Mutating a nanobody against a DUF3630 family protein

The target, a DUF3630 family protein from Chitinophagaceae: MRPNDYNTNTTIIDDNATLQQFYGLTNELSRIRKVRFTSKHDEIDNIEWNFKYRGYPLSLNYSIYSGVTLTPQNSKDAKVVIELAGKLKSKTAHQ

The starting binder, a nanobody numbered sequentially along its chain: EVQLVESGGGVVQPGGSLRLSCVASRITVSGRPMAWYRQTPGNQRDWLATIFSRDITEYADSVKGRFTVSRDNAKNTVYLQMNSLRPEDTALYYCRDELTDYWGQGTLVTVSS

Predicted starting complex, target first:
């Protein structure tokens, strides 16, 4: 199995993030053009922020076990996730 | 311990407006992600709005354009301005500090003709 074949739909943004860093990332995400938040699901050990980027439905997820990940709601939109992850990681590199 | 006290709920006709207040103690609301949620009986709490650092705001689709979250740092208070209220907005409304698991006791909003 090639490394990219089993995780192509989910991109790790920060696998060691705290909750505070997660909300900092959501703040930075809201500043990216064509990002519009739609809903949020908040459970004991994970948070799912749903939003649209360029009209594509995506999720920014926080887990106390795995940190922050970015996931397309439709599996065909994996390239959109990779594009957005690049923008988001470049903004967090200066924090 | 952190305390959040919501107020401003009441009975209002459809199309009406209300402003909810959330007074915080033992935290400073400035610069913290503060949020509003609501809950109807038998359902999970629904996220409505978050105000982030530098007063960046985000809203659930169900309230976007009708509700506005803001804060007054001098009063250590977060507000939810609710306009164009609908019967489906009837709920118990909660303020939350997103960095903790502290919730207020809620303030009841009833939208009924």
């Amino acid at each position: 199995m090639r490394p990219n074949d089993y995780n192509t739909n989910t991109t790790i943004i920060d696998d060691n993030a705290t909750l505070q860093q997660f909300y900092g990332l959501t703040n930075e995400l809201s500043r990216i053009r064509k990002v519009r938040f739609t809903s949020k699901h908040d459970e004991i050990d994970n948070i799912e922020w749903n939003f649209k980027y360029r009209g594509y439905p995506l999720s920014l997820n926080y887990s106390i076990y795995s940190g922050v990940t970015l996931t397309p709601q439709n599996s065909k939109d994996a390239k959109v996730v990779i594009e957005l992850a690049g923008k988001l990681k470049s903004k967090t590199a200066h924090q | 311990e952190v305390q959040l006290v919501e107020s401003g709920g009441g009975v209002v006709q459809p199309g009406g407006s209300l402003r909810l207040s959330c007074v915080a103690s033992r935290i400073t609301v400035s610069g913290r992600p503060m949020a509003w949620y609501r809950q109807t009986p038998g359902n999970q709490r629904d996220w409505l709005a978050t105000i982030f650092s530098r007063d960046i705001t985000e809203y659930a689709d169900s309230v976007k354009g009708r509700f506005t979250v803001s804060r007054d740092n001098a009063k250590n208070t977060v507000y939810l301005q609710m306009n164009s209220l609908r019967p489906e907005d009837t709920a118990l409304y909660y303020c939350r500090d997103e960095l903790t698991d502290y919730w207020g006791q809620g303030t009841l909003v009833t939208v009924s003709s």

The site on the target combines a helical surface (Gln20, Tyr23, Thr26, Asn27, Ser30, Arg31) with strand residues (Arg36 through Lys40, Asp42, Trp49) and the loop residue Glu43. The binder meets it with all three CDR loops and part of its framework. Every structure and binding effect here is computed rather than measured, and may be mistaken.

Each trial mutates the incumbent, the best design so far. Mutated residues always belong to the binder, and the partners they touch belong to the target.

Trial 1 is Phe52→His/Arg96→Asn/Glu98→Val. Phe52, in CDR2, rests against Thr26, Asn27 and Trp49. In CDR3, Arg96 forms a salt bridge with Asp42, while Glu98 forms one with Lys40 and touches Tyr23. The variant is predicted to underperform the incumbent badly. No reliable pose emerges, perhaps because it gives up both charge pairs along with a hydrophobic ring.

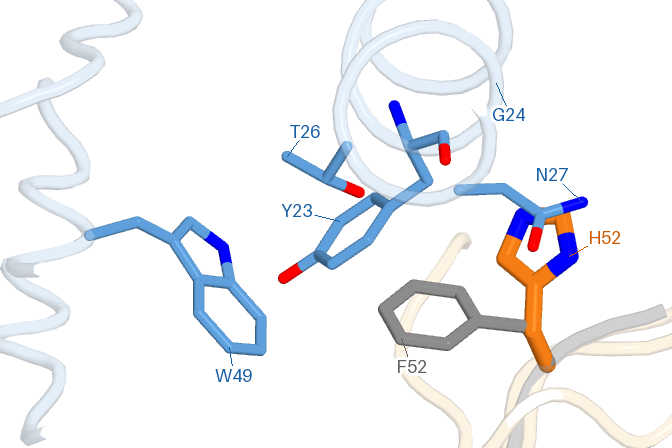
Phe52→His on the incumbent's pose near target Thr26, Asn27 and Trp49, with the old side chain gray, the new one orange and target residues blue. Here and below, any dashes link polar atoms that lie close in one sampled model; the text goes by what most predictions agree on, which may be fewer bonds.

Trial 2 is Phe52→Val/Arg54→Ser/Arg96→Ser. Alongside the Phe52 and Arg96 contacts, this involves CDR2's Arg54, which pairs with Glu28 but sits near the like-charged Arg31. In a word, the prediction is worse, and by a lot. The model cannot place the binder with confidence; the smaller side chains plausibly leave gaps and unpaired target acids.

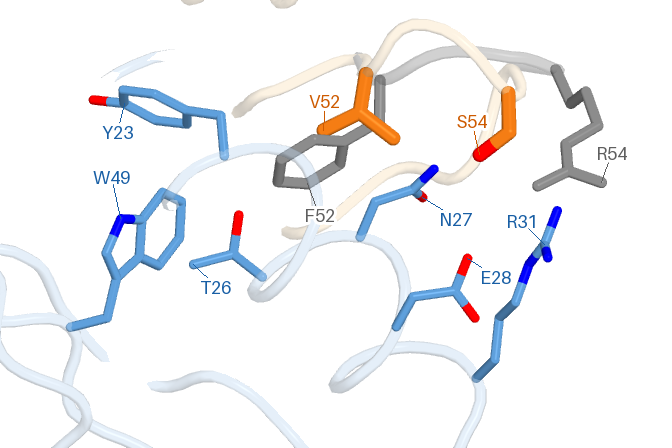
Phe52→Val/Arg54→Ser on the incumbent's pose, near target Asn27, Glu28, Arg31 and Trp49.

Trial 3 is Ile56→Gln/Arg96→Gly. Ile56, in CDR2, leans on Arg31, and Arg96 pairs with Asp42. For this binder, the combination is expected to hinder binding severely. The pose is uncertain even with Phe52 intact, which casts suspicion on the loss of Arg96 without isolating it.

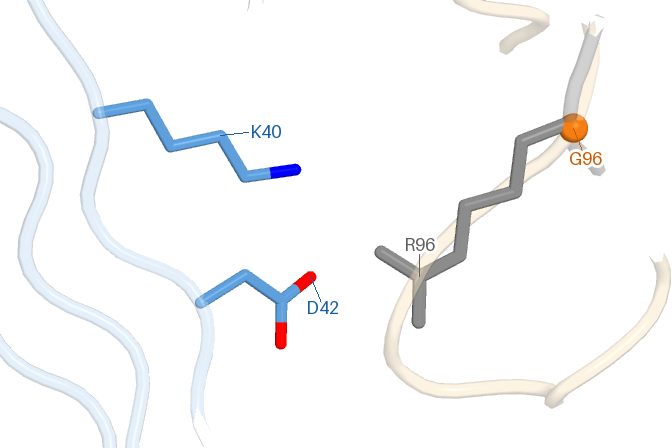
Arg96→Gly on the incumbent's pose, near target Lys40 and Asp42.

Trial 4 is Pro33→Asp alone, at a CDR1 residue lying against Tyr23. Its predicted binding falls far below the incumbent's. There is no dependable pose to inspect, but a short, charged side chain may be costly to shield from water beside an aromatic ring.

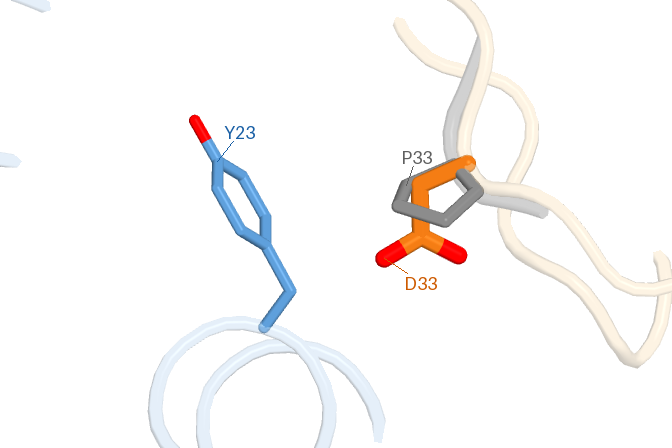
Pro33→Asp on the incumbent's pose, beside target Tyr23.

Trial 5 is Phe52→Gly/Glu98→Asp, changing the ring beside Trp49 and the acid paired with Lys40. I'd sum up the prediction as much worse. The binder finds no convincing placement. Glycine would leave a hole where the ring was, though the shorter acid may contribute too.

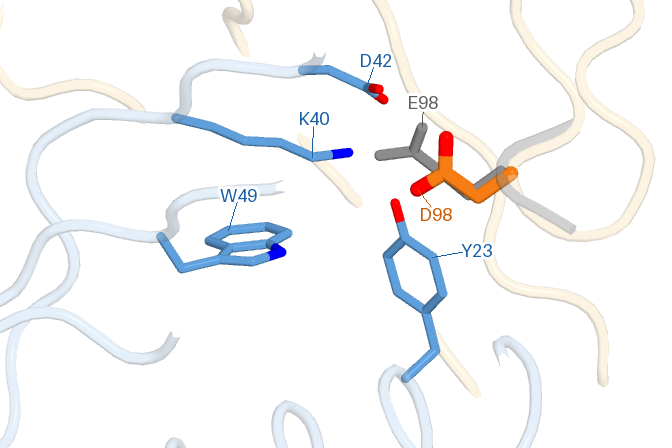
Glu98→Asp on the incumbent's pose, near target Tyr23, Lys40, Asp42 and Trp49.

Trial 6 is Ser53→Asp/Tyr59→Trp/Arg96→Tyr. In CDR2, Ser53 hydrogen-bonds to Asn27 and Tyr59 grazes Phe37 and Thr38, while Arg96 holds Asp42. These mutations are predicted to hinder binding greatly. The complex is unresolved, so blame is hard to assign, but tyrosine cannot offer Asp42 a positive charge.

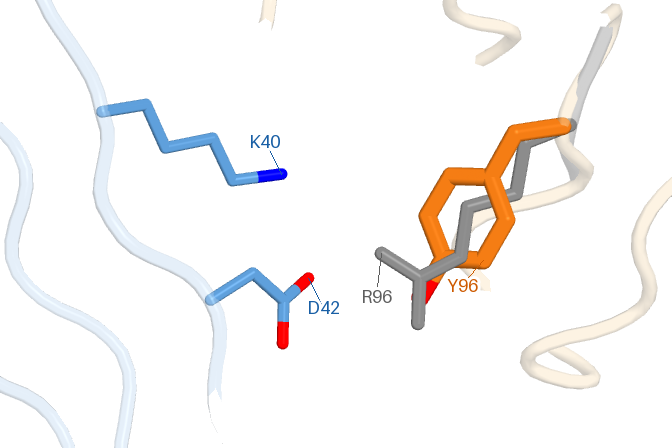
Arg96→Tyr on the incumbent's pose, near target Lys40 and Asp42.

Trial 7 is Phe52→Glu/Glu98→Phe, exchanging the ring next to Trp49 and the acid next to Lys40. In the model, this variant trails the incumbent by a wide margin. No trustworthy pose results. Each site probably receives the chemistry that suits the other, with charge on a packing surface and a hydrophobic ring beside a lysine.

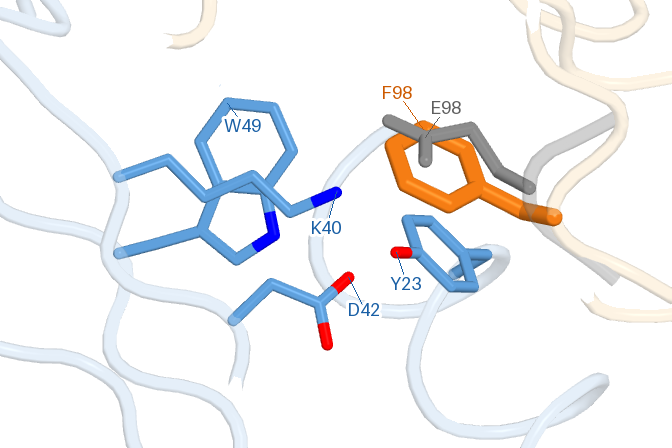
Glu98→Phe on the incumbent's pose, near target Tyr23, Lys40, Asp42 and Trp49.

Trial 8 is Gly31→Asp/Glu58→Gly/Glu98→Asp. The binder's Gly31, in CDR1, has no lasting contact. Glu58, in CDR2, lies against Ser30 and Phe37, and Glu98 meets Tyr23 and Lys40. The one-word prediction is better, and all three mutations enter the incumbent.

The new Asp31 still has no steady partner, and Gly58 only brushes Phe37. Asp98 keeps the Tyr23 and Lys40 contacts without crowding the like-charged Asp42. The binder's Phe52 now also reaches Ser30 and Phe37, and its framework Tyr37 gains a hydrogen bond to Asp42, although Pro33 comes off Tyr23 and Leu99 off Gln20. Removing Glu58's side chain may let the ring settle in, but no mutation can take sole credit.

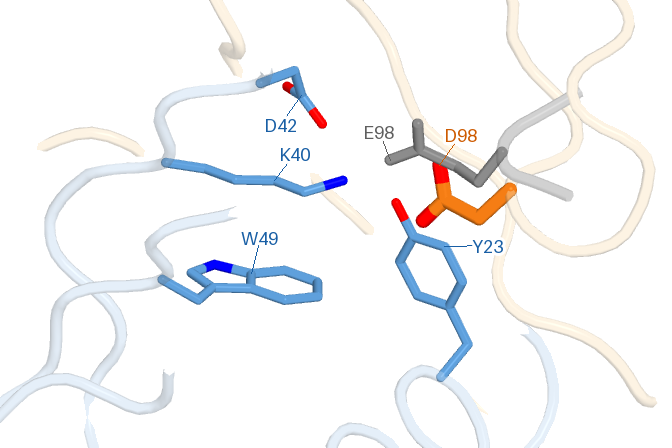
Glu98→Asp near target Tyr23, Lys40, Asp42 and Trp49.

Trial 9 is Thr50→Lys/Phe52→Asn/Leu99→Ile. CDR2's Thr50 touches Trp49, Phe52 spans the helix and strands, and CDR3's Leu99 rests on Tyr23. The set is expected to hinder binding heavily. The model settles on no clear pose, possibly because charged and polar groups make poor cover for Trp49 and Phe37.

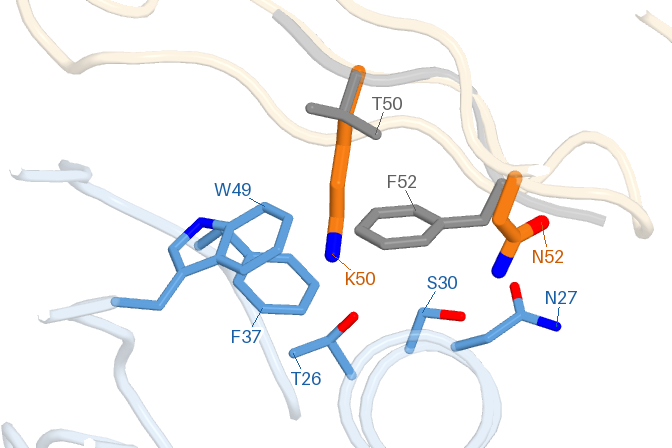
Thr50→Lys/Phe52→Asn on the incumbent's pose, near target Thr26, Phe37 and Trp49.

Trial 10 is Pro33→Ile/Asp98→Glu. Pro33 now only skims Asn27, and Asp98 contacts Tyr23 and Lys40. This variant is predicted to outperform the incumbent, and takes its place. Ile33 fits against Tyr23 and Asn27. The restored Glu98 keeps the salt bridge, though close to Asp42 again, and the binder's Leu99 regains Gln20. Fuller coverage of the helix is a plausible reason, with the credit shared.

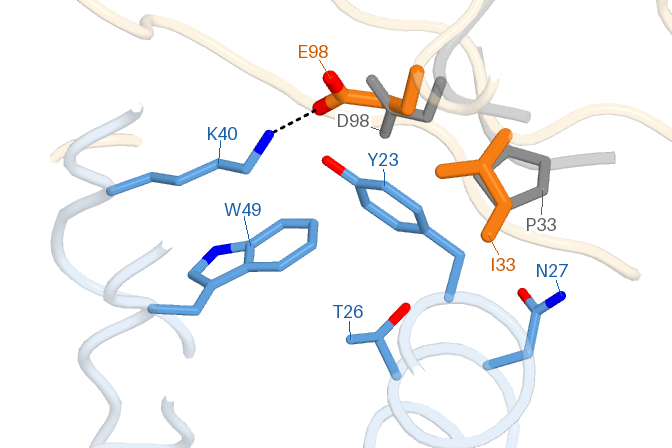
Pro33→Ile/Asp98→Glu near target Tyr23, Asn27 and Lys40.

Trial 11 is Ile33→Val/Phe52→Met/Leu99→Phe. Ile33 contacts Tyr23 and Asn27, Phe52 sits between the helix and Trp49, and Leu99 touches Leu19, Gln20 and Tyr23. My summary of the prediction is far worse. The pose is unreliable although every replacement is hydrophobic, suggesting that shape matters as well.

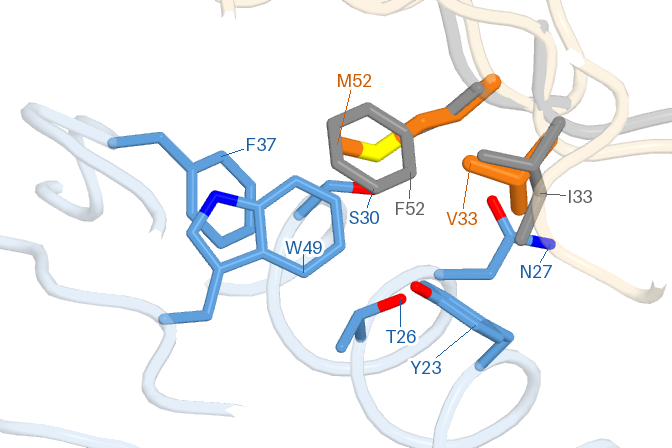
Ile33→Val/Phe52→Met near target Tyr23, Asn27, Phe37 and Trp49.

Trial 12 is Glu98→Asp by itself, shortening the acid that meets Tyr23 and Lys40. For this binder, it is computed to hinder binding sharply. Asp98 touches and hydrogen-bonds to Tyr23 but loses the Lys40 salt bridge, and the binder's framework Trp47 comes away from the target's Trp49. Aspartate did reach Lys40 in trial 8, with proline at position 33, so its reach seems to depend on its neighbors. That earlier gain may have come from the accompanying mutations.

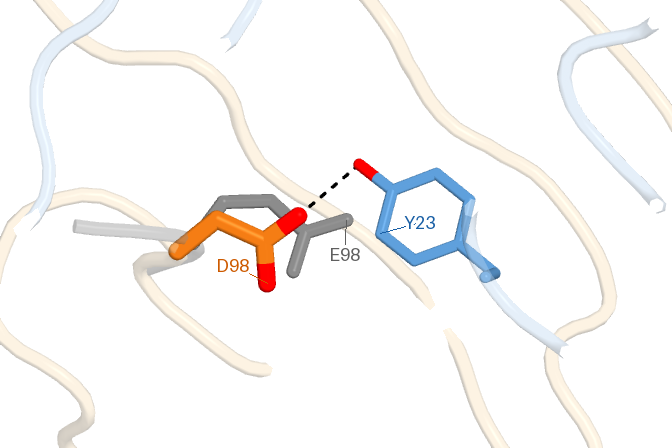
Glu98→Asp beside target Tyr23, with the old binder laid onto the new pose.

Trial 13 is Ile56→Gly/Leu99→Ile. Ile56 lies over Ser30 and Arg31, and Leu99 over Leu19, Gln20 and Tyr23. The variant's predicted binding parallels the incumbent's, so neither mutation is kept. Gly56 makes only glancing contact with Ser30, and Ile99 retains just Tyr23. The surrendered contacts appear to be worth little.

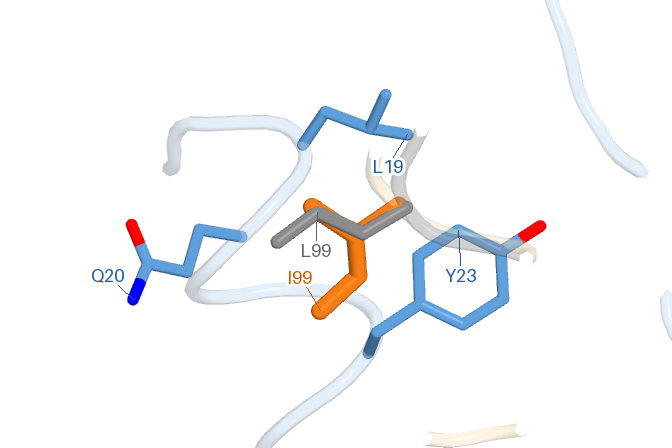
Leu99→Ile near target Leu19, Gln20 and Tyr23.

Trial 14 is Ser53→Asn. Ser53 hydrogen-bonds to Asn27 through its backbone, and to Asn27 and Arg31 through its hydroxyl. In a word, the prediction is neutral, and serine stays. Asn53 preserves the backbone bond and rests against Asn27, while the binder's framework Lys64 gains a hydrogen bond to the backbone of Phe37. The hydroxyl's bonds look replaceable here.

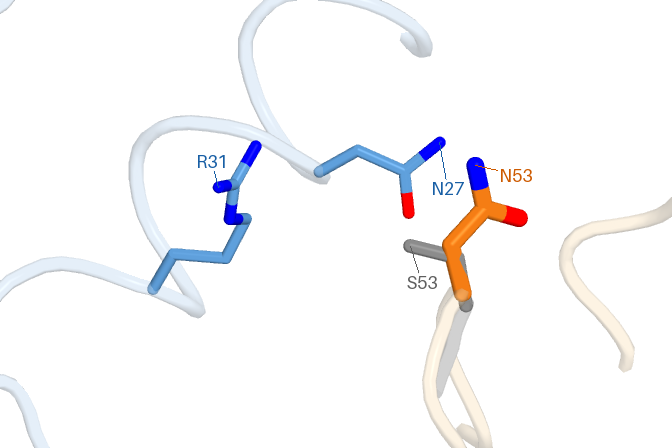
Ser53→Asn near target Asn27 and Arg31.

Trial 15 is Ile33→Gln, at the residue nestled against Tyr23 and Asn27. For this binder, it is predicted to help binding, and it joins the incumbent. Gln33 hydrogen-bonds to Thr26 and the backbone of Tyr23, while the binder's Ser53 loses its side-chain bond to Asn27. Glutamine is longer than the aspartate of trial 4 and uncharged, and its amide can donate hydrogen bonds. That probably lets it satisfy polar groups on the helix that isoleucine cannot.

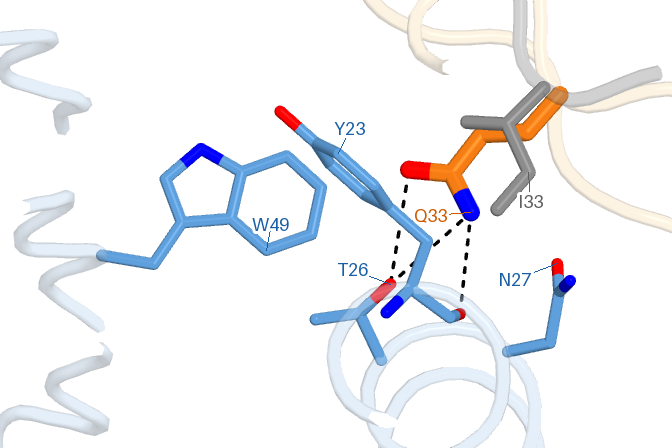
Ile33→Gln near target Tyr23, Thr26, Asn27 and Trp49.

Trial 16 is Ile56→Ser, changing the side chain over Ser30 and Arg31. The variant is expected to bind about as well as the incumbent, which stands. Ser56 touches and hydrogen-bonds to Ser30 but gives up Arg31. Together with the glycine in trial 13, this suggests that the position needs little bulk.

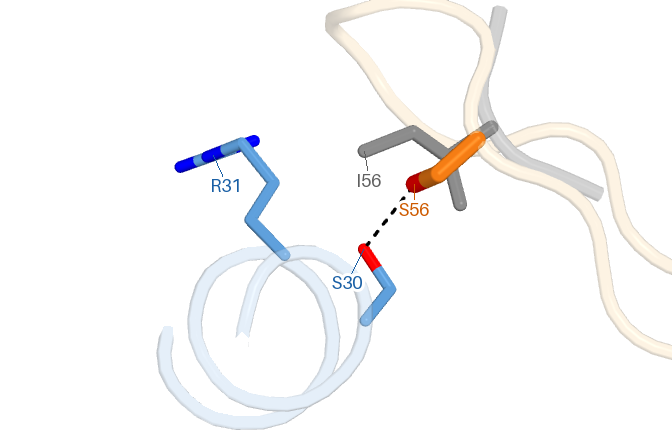
Ile56→Ser near target Ser30 and Arg31.

Trial 17 is Phe52→Met alone. The ring contacts Thr26, Asn27, Ser30, Phe37 and Trp49. Put briefly, the prediction is much worse. Met52 keeps these partners except Thr26, and the binder's Arg54 slips off Arg31. So modest a change in contacts hardly explains the size of the drop. A flat, rigid ring may simply fill this space better than a flexible chain.

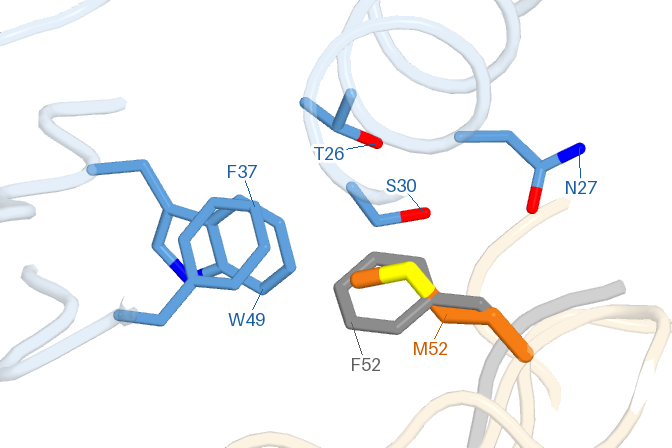
Phe52→Met near target Thr26, Asn27, Ser30, Phe37 and Trp49.

Trial 18 is Phe52→Tyr/Gly58→Val/Tyr59→Gln. Phe52 bridges the helix and strands, Gly58 grazes Phe37, and Tyr59 grazes Phe37 and Thr38. The mutations are predicted to hinder binding strongly.

Tyr52 stays on the helix and hydrogen-bonds to Thr26, but leaves Phe37 and Trp49. Val58 now presses on Phe37, which Gln59 only skims. The binder's Gln33 trades its bond to the Tyr23 backbone for packing, its Ser53 loses the backbone bond to Asn27, and its Arg54 leaves Arg31. The added hydroxyl, the valine's bulk or both may push the ring out of place.

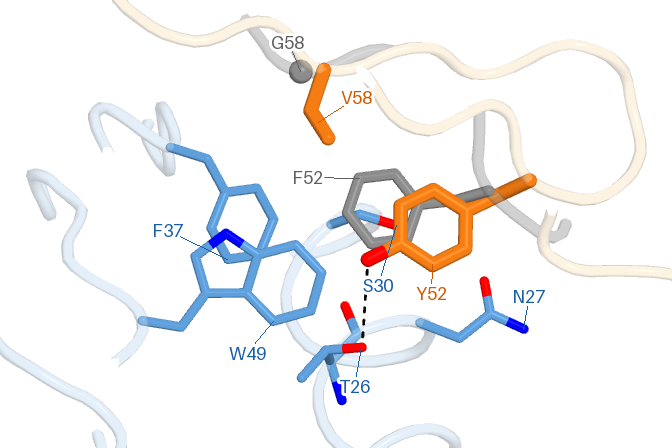
Phe52→Tyr/Gly58→Val near target Thr26, Ser30, Phe37 and Trp49.

Trial 19 is Ser53→Asn/Gly58→Pro/Tyr59→Met. Ser53 bonds to Asn27 and Arg31, while Gly58 and Tyr59 lightly touch the strand around Phe37. The variant is predicted to underperform the incumbent by a large margin.

Asn53 hardly reaches Asn27, Pro58 sits against Phe37, and Met59 brushes it. The binder's Gln33 gains packing on Tyr23, but its Arg54 leaves Arg31, and its framework Asp61 loses both a salt bridge to Arg36 and backbone pairing with Thr38. Since Ser53→Asn was neutral in an earlier incumbent, positions 58 and 59 are the likelier cause, perhaps through proline distorting the binder's strand.

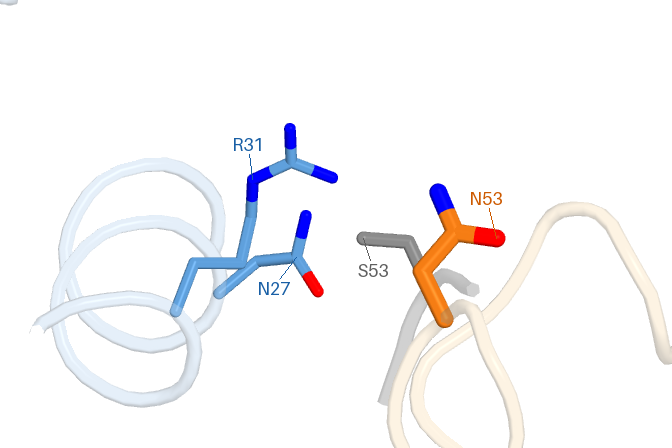
Ser53→Asn near target Asn27 and Arg31.

The best design overall is that of trial 15. It carries Gly31→Asp/Pro33→Gln/Glu58→Gly, has a confidently modelled interface, and is predicted to bind far better than the starting nanobody.

Its sequence: EVQLVESGGGVVQPGGSLRLSCVASRITVSDRQMAWYRQTPGNQRDWLATIFSRDITGYADSVKGRFTVSRDNAKNTVYLQMNSLRPEDTALYYCRDELTDYWGQGTLVTVSS

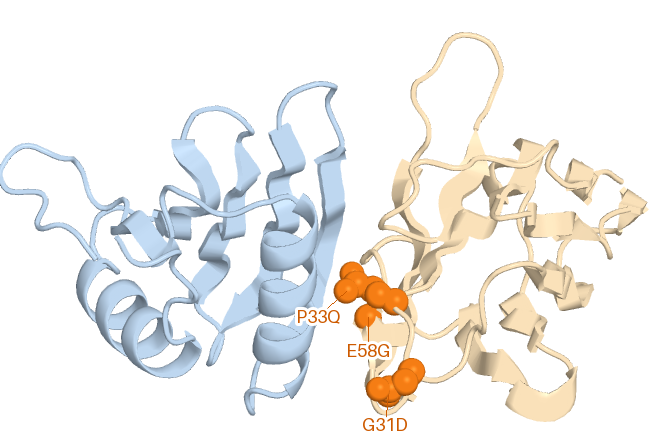
The final complex, with the target pale blue, the binder pale orange and side chains that differ from the start as orange spheres.

For this target, the predictions favor phenylalanine at binder position 52, spanning the helix and the target's Phe37 and Trp49. Even methionine fares poorly there, and no variant lacking Phe52 holds up. At binder position 33 they favor glutamine, a neutral amide that reaches Thr26 and the Tyr23 backbone, and they strongly disfavor aspartate.

They also favor complementary charges in CDR3, with Glu98 on the target's Lys40 and Arg96 on its Asp42. Shortening Glu98 is risky, and every variant without Arg96 does badly, though it is never changed alone. The binder's framework completes the modelled interface, with Tyr37 bonding to Lys40 and Asp42, Trp47 lying against Trp49, and Asp61 holding Arg36 and Thr38.

Glycine looks preferable at binder position 58, although that evidence, like the evidence for its Asp31, comes only from combined mutations. Binder positions 53, 56 and 99 tolerate some change with no predicted gain. The things to avoid, by these predictions, are disturbing Phe52, crowding the target's Phe37 from position 58, and breaking the CDR3 salt bridges.